# Mutating a minibinder against an Anaerolinea SCP2 domain

The target was an SCP2 domain-containing protein from Anaerolinea, possibly a single domain of the full protein.

Target sequence: MQVQSEKFWRVEEIMQEPEKNQITQILLQAFQPEKAGGIKAVIQVELSGMNGGNYYLRIENGHLEGGEGRVEKPHLTLVSDMQTLMDILQKKSDPMNAFFQGRLQVKGDMGLAMKLIQVFKNPWS

Starting sequence of the 94-residue minibinder: MEELLEEIEGFSEEDRKIVERALKRLKDKIKNAKDPDEARAAKDIYEAARLFLKLYKEFNSPDPDEEELEELYREADEANEKYWESLRRFEERQ

The predicted pose of the binder on its target:
Amino acid sequence: MQVQSEKFWRVEEIMQEPEKNQITQILLQAFQPEKAGGIKAVIQVELSGMNGGNYYLRIENGHLEGGEGRVEKPHLTLVSDMQTLMDILQKKSDPMNAFFQGRLQVKGDMGLAMKLIQVFKNPWS
Amino acid sequence: MEELLEEIEGFSEEDRKIVERALKRLKDKIKNAKDPDEARAAKDIYEAARLFLKLYKEFNSPDPDEEELEELYREADEANEKYWESLRRFEERQ
């Protein structure tokens, strides 16, 4: 079950569960402003499992802001465990595949969810 | 299952294989469910997945029909809510 990749973080950095600020920074690194045109939304990200947590993303005018915590009325809520999120960002798992397998759950604006598939890329490539 | 294969006709071979494997897994979960609430949740996930694929296809078409996209968003949102409700009901009994 060992994944080897020279383009990813060192094992020490990856095996230490990302801190809450690291999750936000990873998502900021993955964000593609040129593909976020027309999006004005607040997304709740709920990560289950060990060292999971709640994070929010706010997209507007090609800018992404993120932080720790819950928002009251997000346009979209994404629920997954930490490993699934990392697999999706690393392109080890397609977000549509994760959704079909129930590893990624989506609540709210499905149109926004569809657009987000194209907005985030592998932050380590 | 066959109708969903039509929805992915324009996908790359790799994407088609991913979707087909996922749909087979969902179908197996429905067939092998030991609990009626589990089977219902799996069926609701399958319906949400079907609508998600239709939405994905229209969203990525060369000239998307905005009116059809809005209808698909509404249908997909409703199916997704139904899936979440069915899953919650199953988990409450555990």
């Amino acid at each position: 079950m060992q994944v080897q990749s020279e383009k990813f973080w060192r094992v020490e950095e990856i095996m230490q569960e990302p801190e809450k600020n690291q999750i936000t920074q990873i998502l900021l690194q993955a964000f593609q402003p040129e593909k976020a045109g027309g999006i004005k939304a607040v997304i709740q990200v709920e990560l289950s499992g060990m060292n999971g947590g709640n994070y929010y993303l706010r997209i507007e005018n090609g800018h992404l802001e993120g932080g720790e915590g819950r928002v009251e009325k997000p346009h979209l809520t994404l629920v997954s465990d930490m490993q699934t999120l990392m697999d999706i960002l690393q392109k080890k798992s397609d977000p549509m595949n994760a959704f079909f397998q129930g590893r990624l759950q989506v609540k709210g604006d499905m149109g926004l969810a569809m657009k987000l598939i194209q907005v985030f890329k592998n932050p380590w490539s | 299952m066959e109708e969903l294969l039509e929805e992915i006709e324009g996908f790359s071979e790799e994407d088609r294989k991913i979707v087909e494997r996922a749909l087979k897994r969902l179908k197996d979960k429905i067939k092998n469910a030991k609990d009626p609430d589990e089977a219902r949740a799996a069926k609701d996930i399958y319906e949400a997945a079907r609508l998600f694929l239709k939405l994905y296809k229209e969203f990525n078409s060369p000239d998307p029909d905005e009116e059809e996209l809005e209808e698909l968003y509404r249908e997909a949102d409703e199916a997704n809510e139904k899936y979440w409700e069915s899953l919650r009901r199953f988990e409450e009994r555990q």

The target site combined hydrophobic helical residues, including M96, F99, F100, M110 and M114, with a strand from Q105 to K107 and the loop residues D94, G108 and D109. All structures and binding effects described here were computed, not measured.

The starting binder could not be placed reliably on the target. Each candidate was built from, and compared with, the best design so far, called the parent sequence.

## Y56F+D77E

The Y56F+D77E candidate ranked worse. It removed a hydroxyl from binder helix 3 and lengthened an acidic side chain in helix 4. Neither design had a dependable pose, so contacts could not explain the difference.

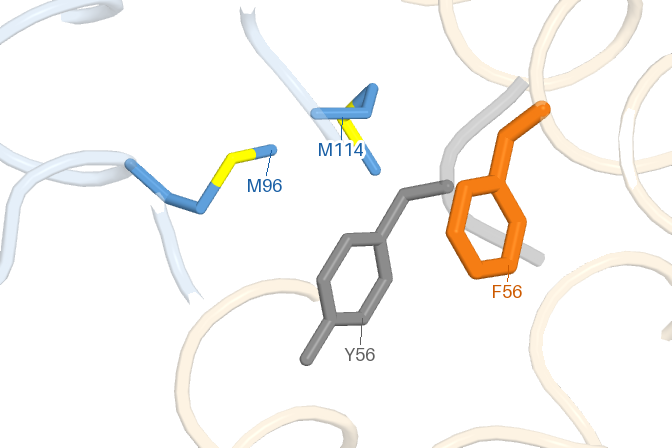
Y56F with target M96 and M114, showing the old side chain in gray, the new one in orange and target residues in blue. Each close-up shows one of several predicted models, with close polar atoms joined by dashes; the text goes by what most predictions agree on, which may be fewer bonds.

## D77T

D77T ranked far better and became the parent sequence. The binder now had a defined pose, in which T77 hydrogen-bonded to the backbone of target M110. Threonine offers a hydroxyl on a short, neutral side chain, so the gain may have come both from this bond and from removing a negative charge near target D109.

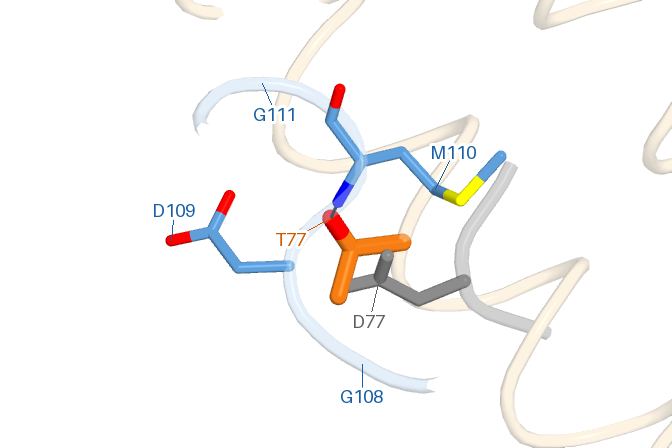
D77T with target G108, D109, M110 and G111.

## A48F

A48F, in binder helix 3, was predicted to be advantageous and was carried forward. Alanine had made no consistent contact, whereas phenylalanine reached target F99 and M110, plausibly covering exposed hydrophobic surface. Elsewhere, binder Y56 gained a hydrogen bond to target D94, while binder F59 and Y73 lost contact with target K115.

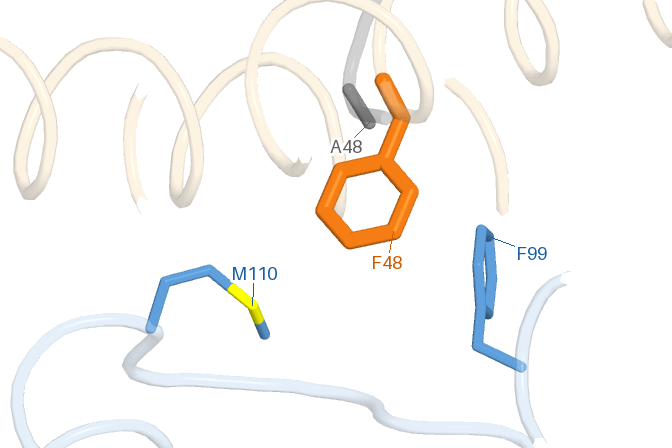
A48F beside target F99 and M110.

## F52Y+N80M

Combining F52Y and N80M gave a poorer predicted binder. In helix 3, binder Y52 still met target M96 and F99 but exchanged M114 for F100 and M110. In helix 4, binder N80 had hydrogen-bonded to the backbone of target V106 and G108 and touched M110; methionine merely rested against V106. Losing the amide's bonds was a plausible cost, although the mutations were not tested separately.

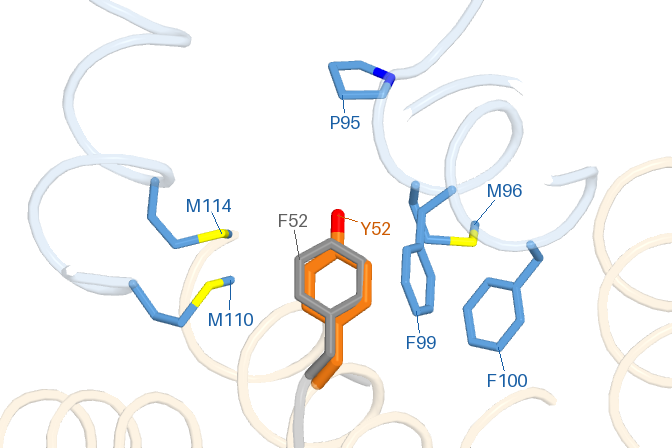
F52Y among target P95, M96, F99, F100, M110 and M114.

## F59M+T77V

F59M+T77V ranked far worse. In helix 3, binder F59 had lain against target M114 and Q118, while methionine kept only M114. Binder V77 just grazed target G108. Valine resembles threonine in shape but lacks the hydroxyl that had bonded to the target's M110 backbone. Either loss, or both, could have caused the drop.

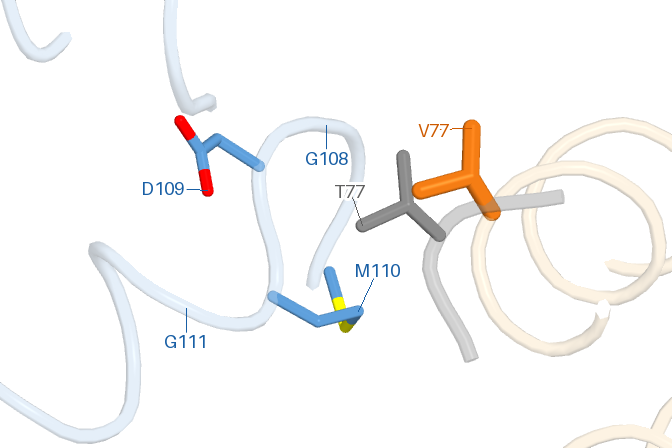
T77V near target G108, D109, M110 and G111.

## F52L

F52L was predicted to be tolerated, leaving the parent sequence unchanged. Leucine retained target M96 and F99 but lost M114, while binder D15 and L23 settled against target N97 and F100, respectively. An aromatic ring appeared dispensable here when a smaller hydrophobic side chain took its place.

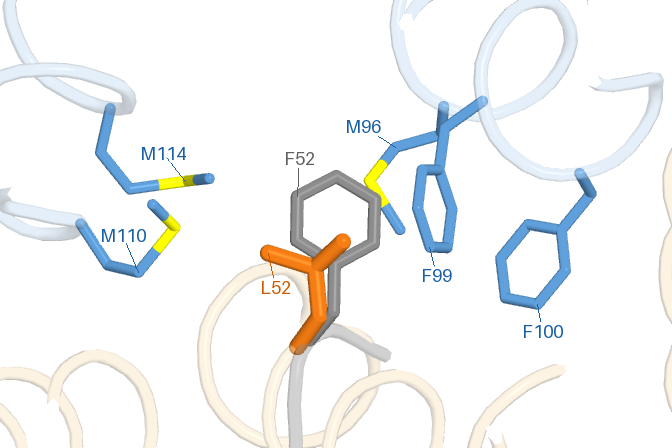
F52L with target M96, F99, F100, M110 and M114.

## I18T+L23F

With I18T+L23F, both in binder helix 2, the ranking stayed about the same, and the pair was not kept. Threonine preserved isoleucine's contacts with target N97, F100 and Q101, and binder F23 leaned on target F100, which leucine had only brushed. Binder Y56 gained target I117, while binder F52 lost target M96. These shifts may have offset one another.

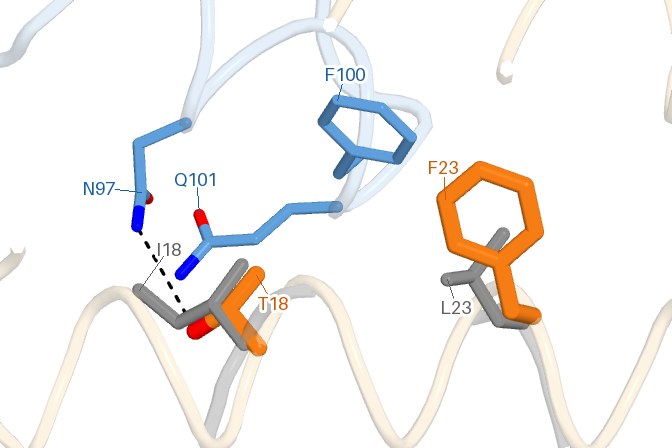
I18T and L23F beside target N97, F100 and Q101.

## F48I+F52L

F48I+F52L was predicted to be severely damaging. Binder I48 kept target F99 but lost M110, and binder L52 again lost target M114. The bond from binder Y56 to target D94 disappeared, binder D15 approached that like-charged residue, and binder L53 and F59 lost target M96 and M114, respectively. Since F52L alone had been tolerated, the result implicated F48I, by itself or through shrinking neighboring side chains together.

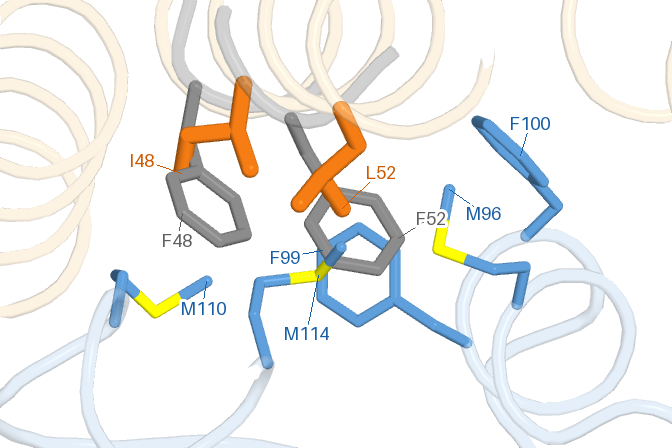
F48I and F52L among target M96, F99, F100, M110 and M114.

## L23K+L55F

The L23K+L55F candidate was a much poorer predicted binder. Binder K23 gave up leucine's faint contact with target F100. In helix 3, binder F55 added target M110 and G111 to the existing M114 contact, but binder Y56 lost its bond to target D94. A poorly placed charge or a crowding ring could have been responsible; broader contact did not ensure improvement.

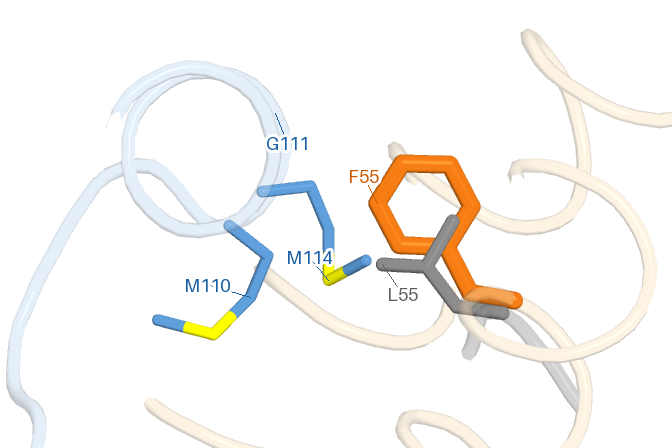
L55F with target M110, G111 and M114.

## R88A

R88A, in binder helix 4, ranked about level with the parent sequence and was not adopted. Neither side chain engaged the target consistently, as would be expected for a position outside the interface.

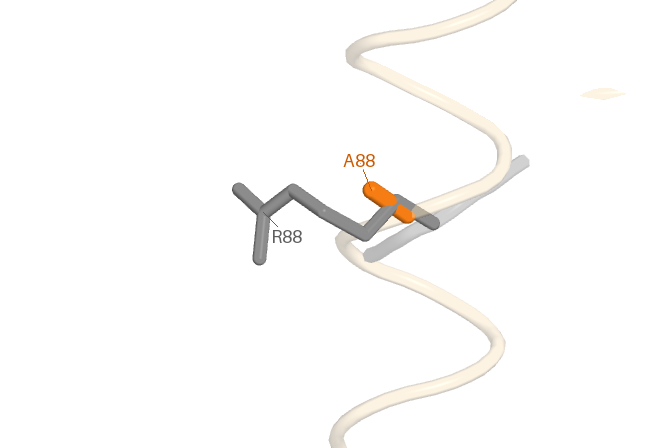
R88A, with no target residue near enough to be drawn.

## A76K

A76K ranked far worse. In binder helix 4, alanine had sat against target M110, and with lysine the complex could no longer be modelled reliably. A long, charged side chain probably did not fit where a methyl group had met hydrophobic surface.

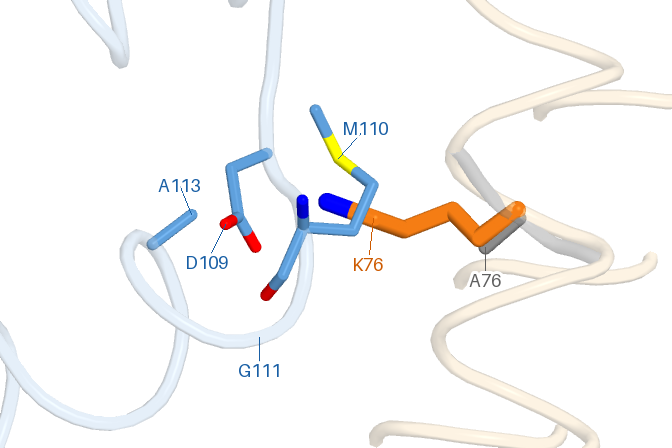
A76K laid onto the earlier design's pose, with target D109, M110, G111 and A113.

## L23F+L87R

L23F+L87R produced a better predicted binder, which became the parent sequence. Binder F23 pressed against target F100, and R87 in binder helix 4 hydrogen-bonded to target Q105, where leucine had made no lasting contact. Binder R25 also gained a bond to the target's F100 backbone, although binder A49 and L53 lost target F100 and M96, respectively. L23F had brought no gain alongside I18T, but neither of the present mutations was tested alone, so the credit belonged to the pair.

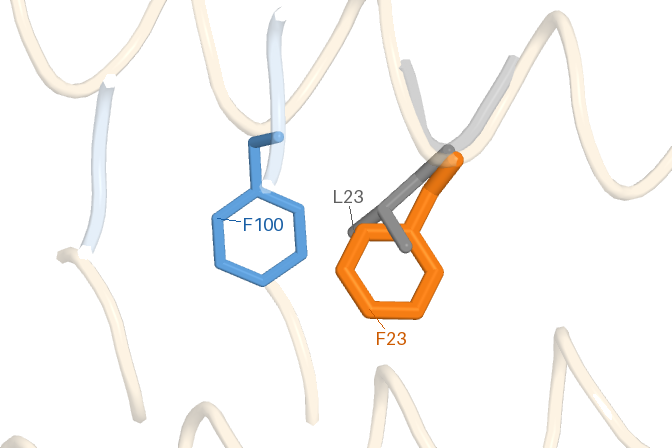
L23F beside target F100.

## V19F

V19F, in binder helix 2, was predicted to be damaging. The ring added target M96 to valine's F100 contact, but binder D15 lost its hydrogen bond to target N97 and approached the similarly charged D94. Binder I18 traded target Q101 for D94, and target F100 lost binder F23 while regaining A49. The added bulk seemed to disturb its neighbors more than it helped.

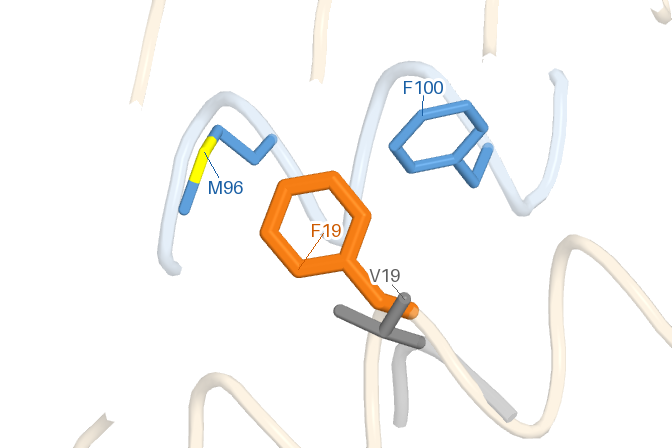
V19F with target M96 and F100, the old binder laid onto the new pose.

## V19A+F52L

V19A+F52L made little difference to the ranking and was not retained. Binder A19 still reached target F100, which binder I18 now also touched. Binder L52 again kept target M96 and F99 without M114. The remaining hydrophobic contacts apparently sufficed.

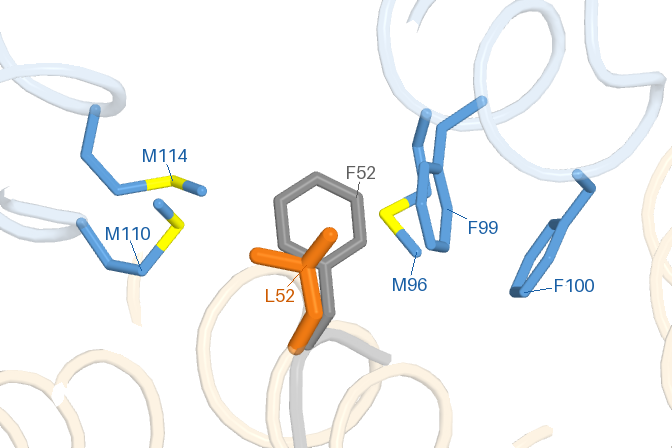
F52L among target M96, F99, F100, M110 and M114.

## V19A

On its own, V19A was predicted to be tolerated, and the parent sequence stood. Alanine maintained the contact with target F100. Binder F52, L53 and L55 gained target V106, M96 and M110, respectively, while binder Y73 lost target M114. Position 19 thus seemed to accept a smaller side chain more readily than a larger one.

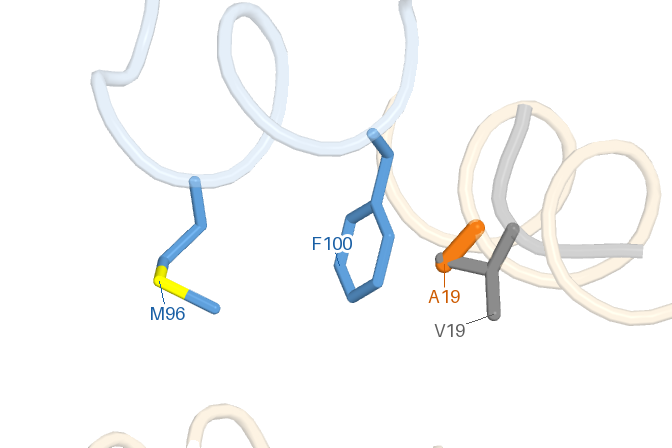
V19A near target M96 and F100.

## I45R

I45R, in binder helix 3, ranked about the same and was not carried forward. Arginine lay against target F99, which isoleucine had only skimmed, and binder L55 gained target M110. Arginine can lie along an aromatic ring while keeping its charge exposed to water, which may explain the tolerance.

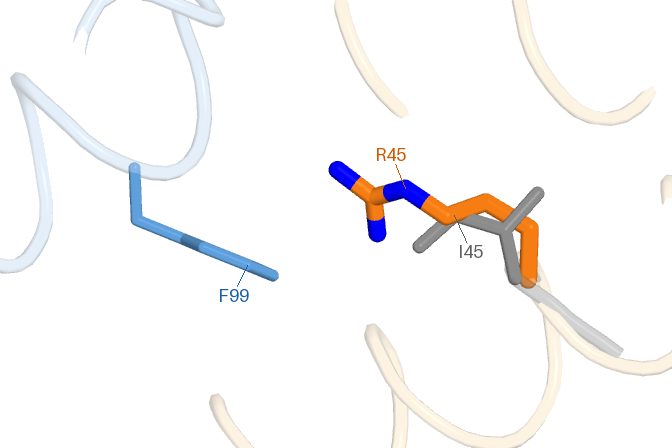
I45R beside target F99.

## The final design and what the target favored

The best design carried L23F+A48F+D77T+L87R. It ranked far better than the start and had a confidently predicted interface.

Final sequence: MEELLEEIEGFSEEDRKIVERAFKRLKDKIKNAKDPDEARAAKDIYEFARLFLKLYKEFNSPDPDEEELEELYREATEANEKYWESRRRFEERQ

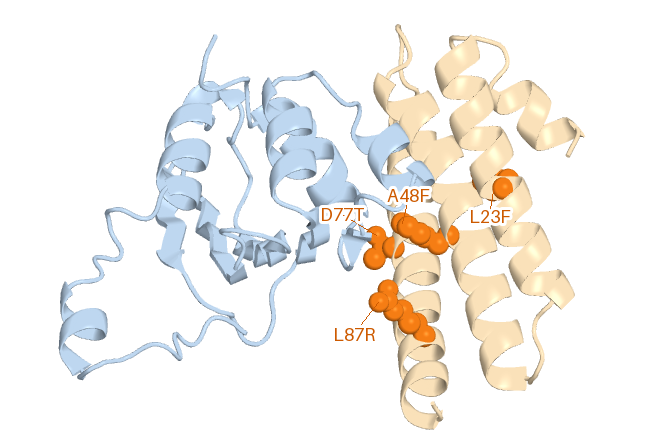
The final complex, with the target in pale blue, the binder in pale orange and side chains that differ from the start as orange spheres.

The predictions favored a hydrophobic binder face over target M96, F99, F100, M110 and M114. On binder helix 3, this meant phenylalanine at 48, spanning target F99 and M110, and phenylalanine or leucine at 52, supported by binder L55, Y56 and F59. Binder helix 2 covered target F100 with A22, F23 and a small side chain at 19, while helix 4 set the small A76 against target M110.

Around that face, the favored designs offered hydrogen-bonding side chains. Binder T77 met the backbone of target M110, binder N80 that of target V106 and G108, and binder W84 that of target V106. Binder R87, introduced together with F23, reached target Q105, while binder D15, R25 and Y56 bonded to target N97, the F100 backbone and D94, respectively.

The predictions disfavored an acidic residue at binder position 77, lysine at 76 and a bulky ring at 19. With less certainty, because those mutations came in pairs, they also argued against isoleucine at 48, nonpolar replacements at 77 or 80, and L23K together with L55F.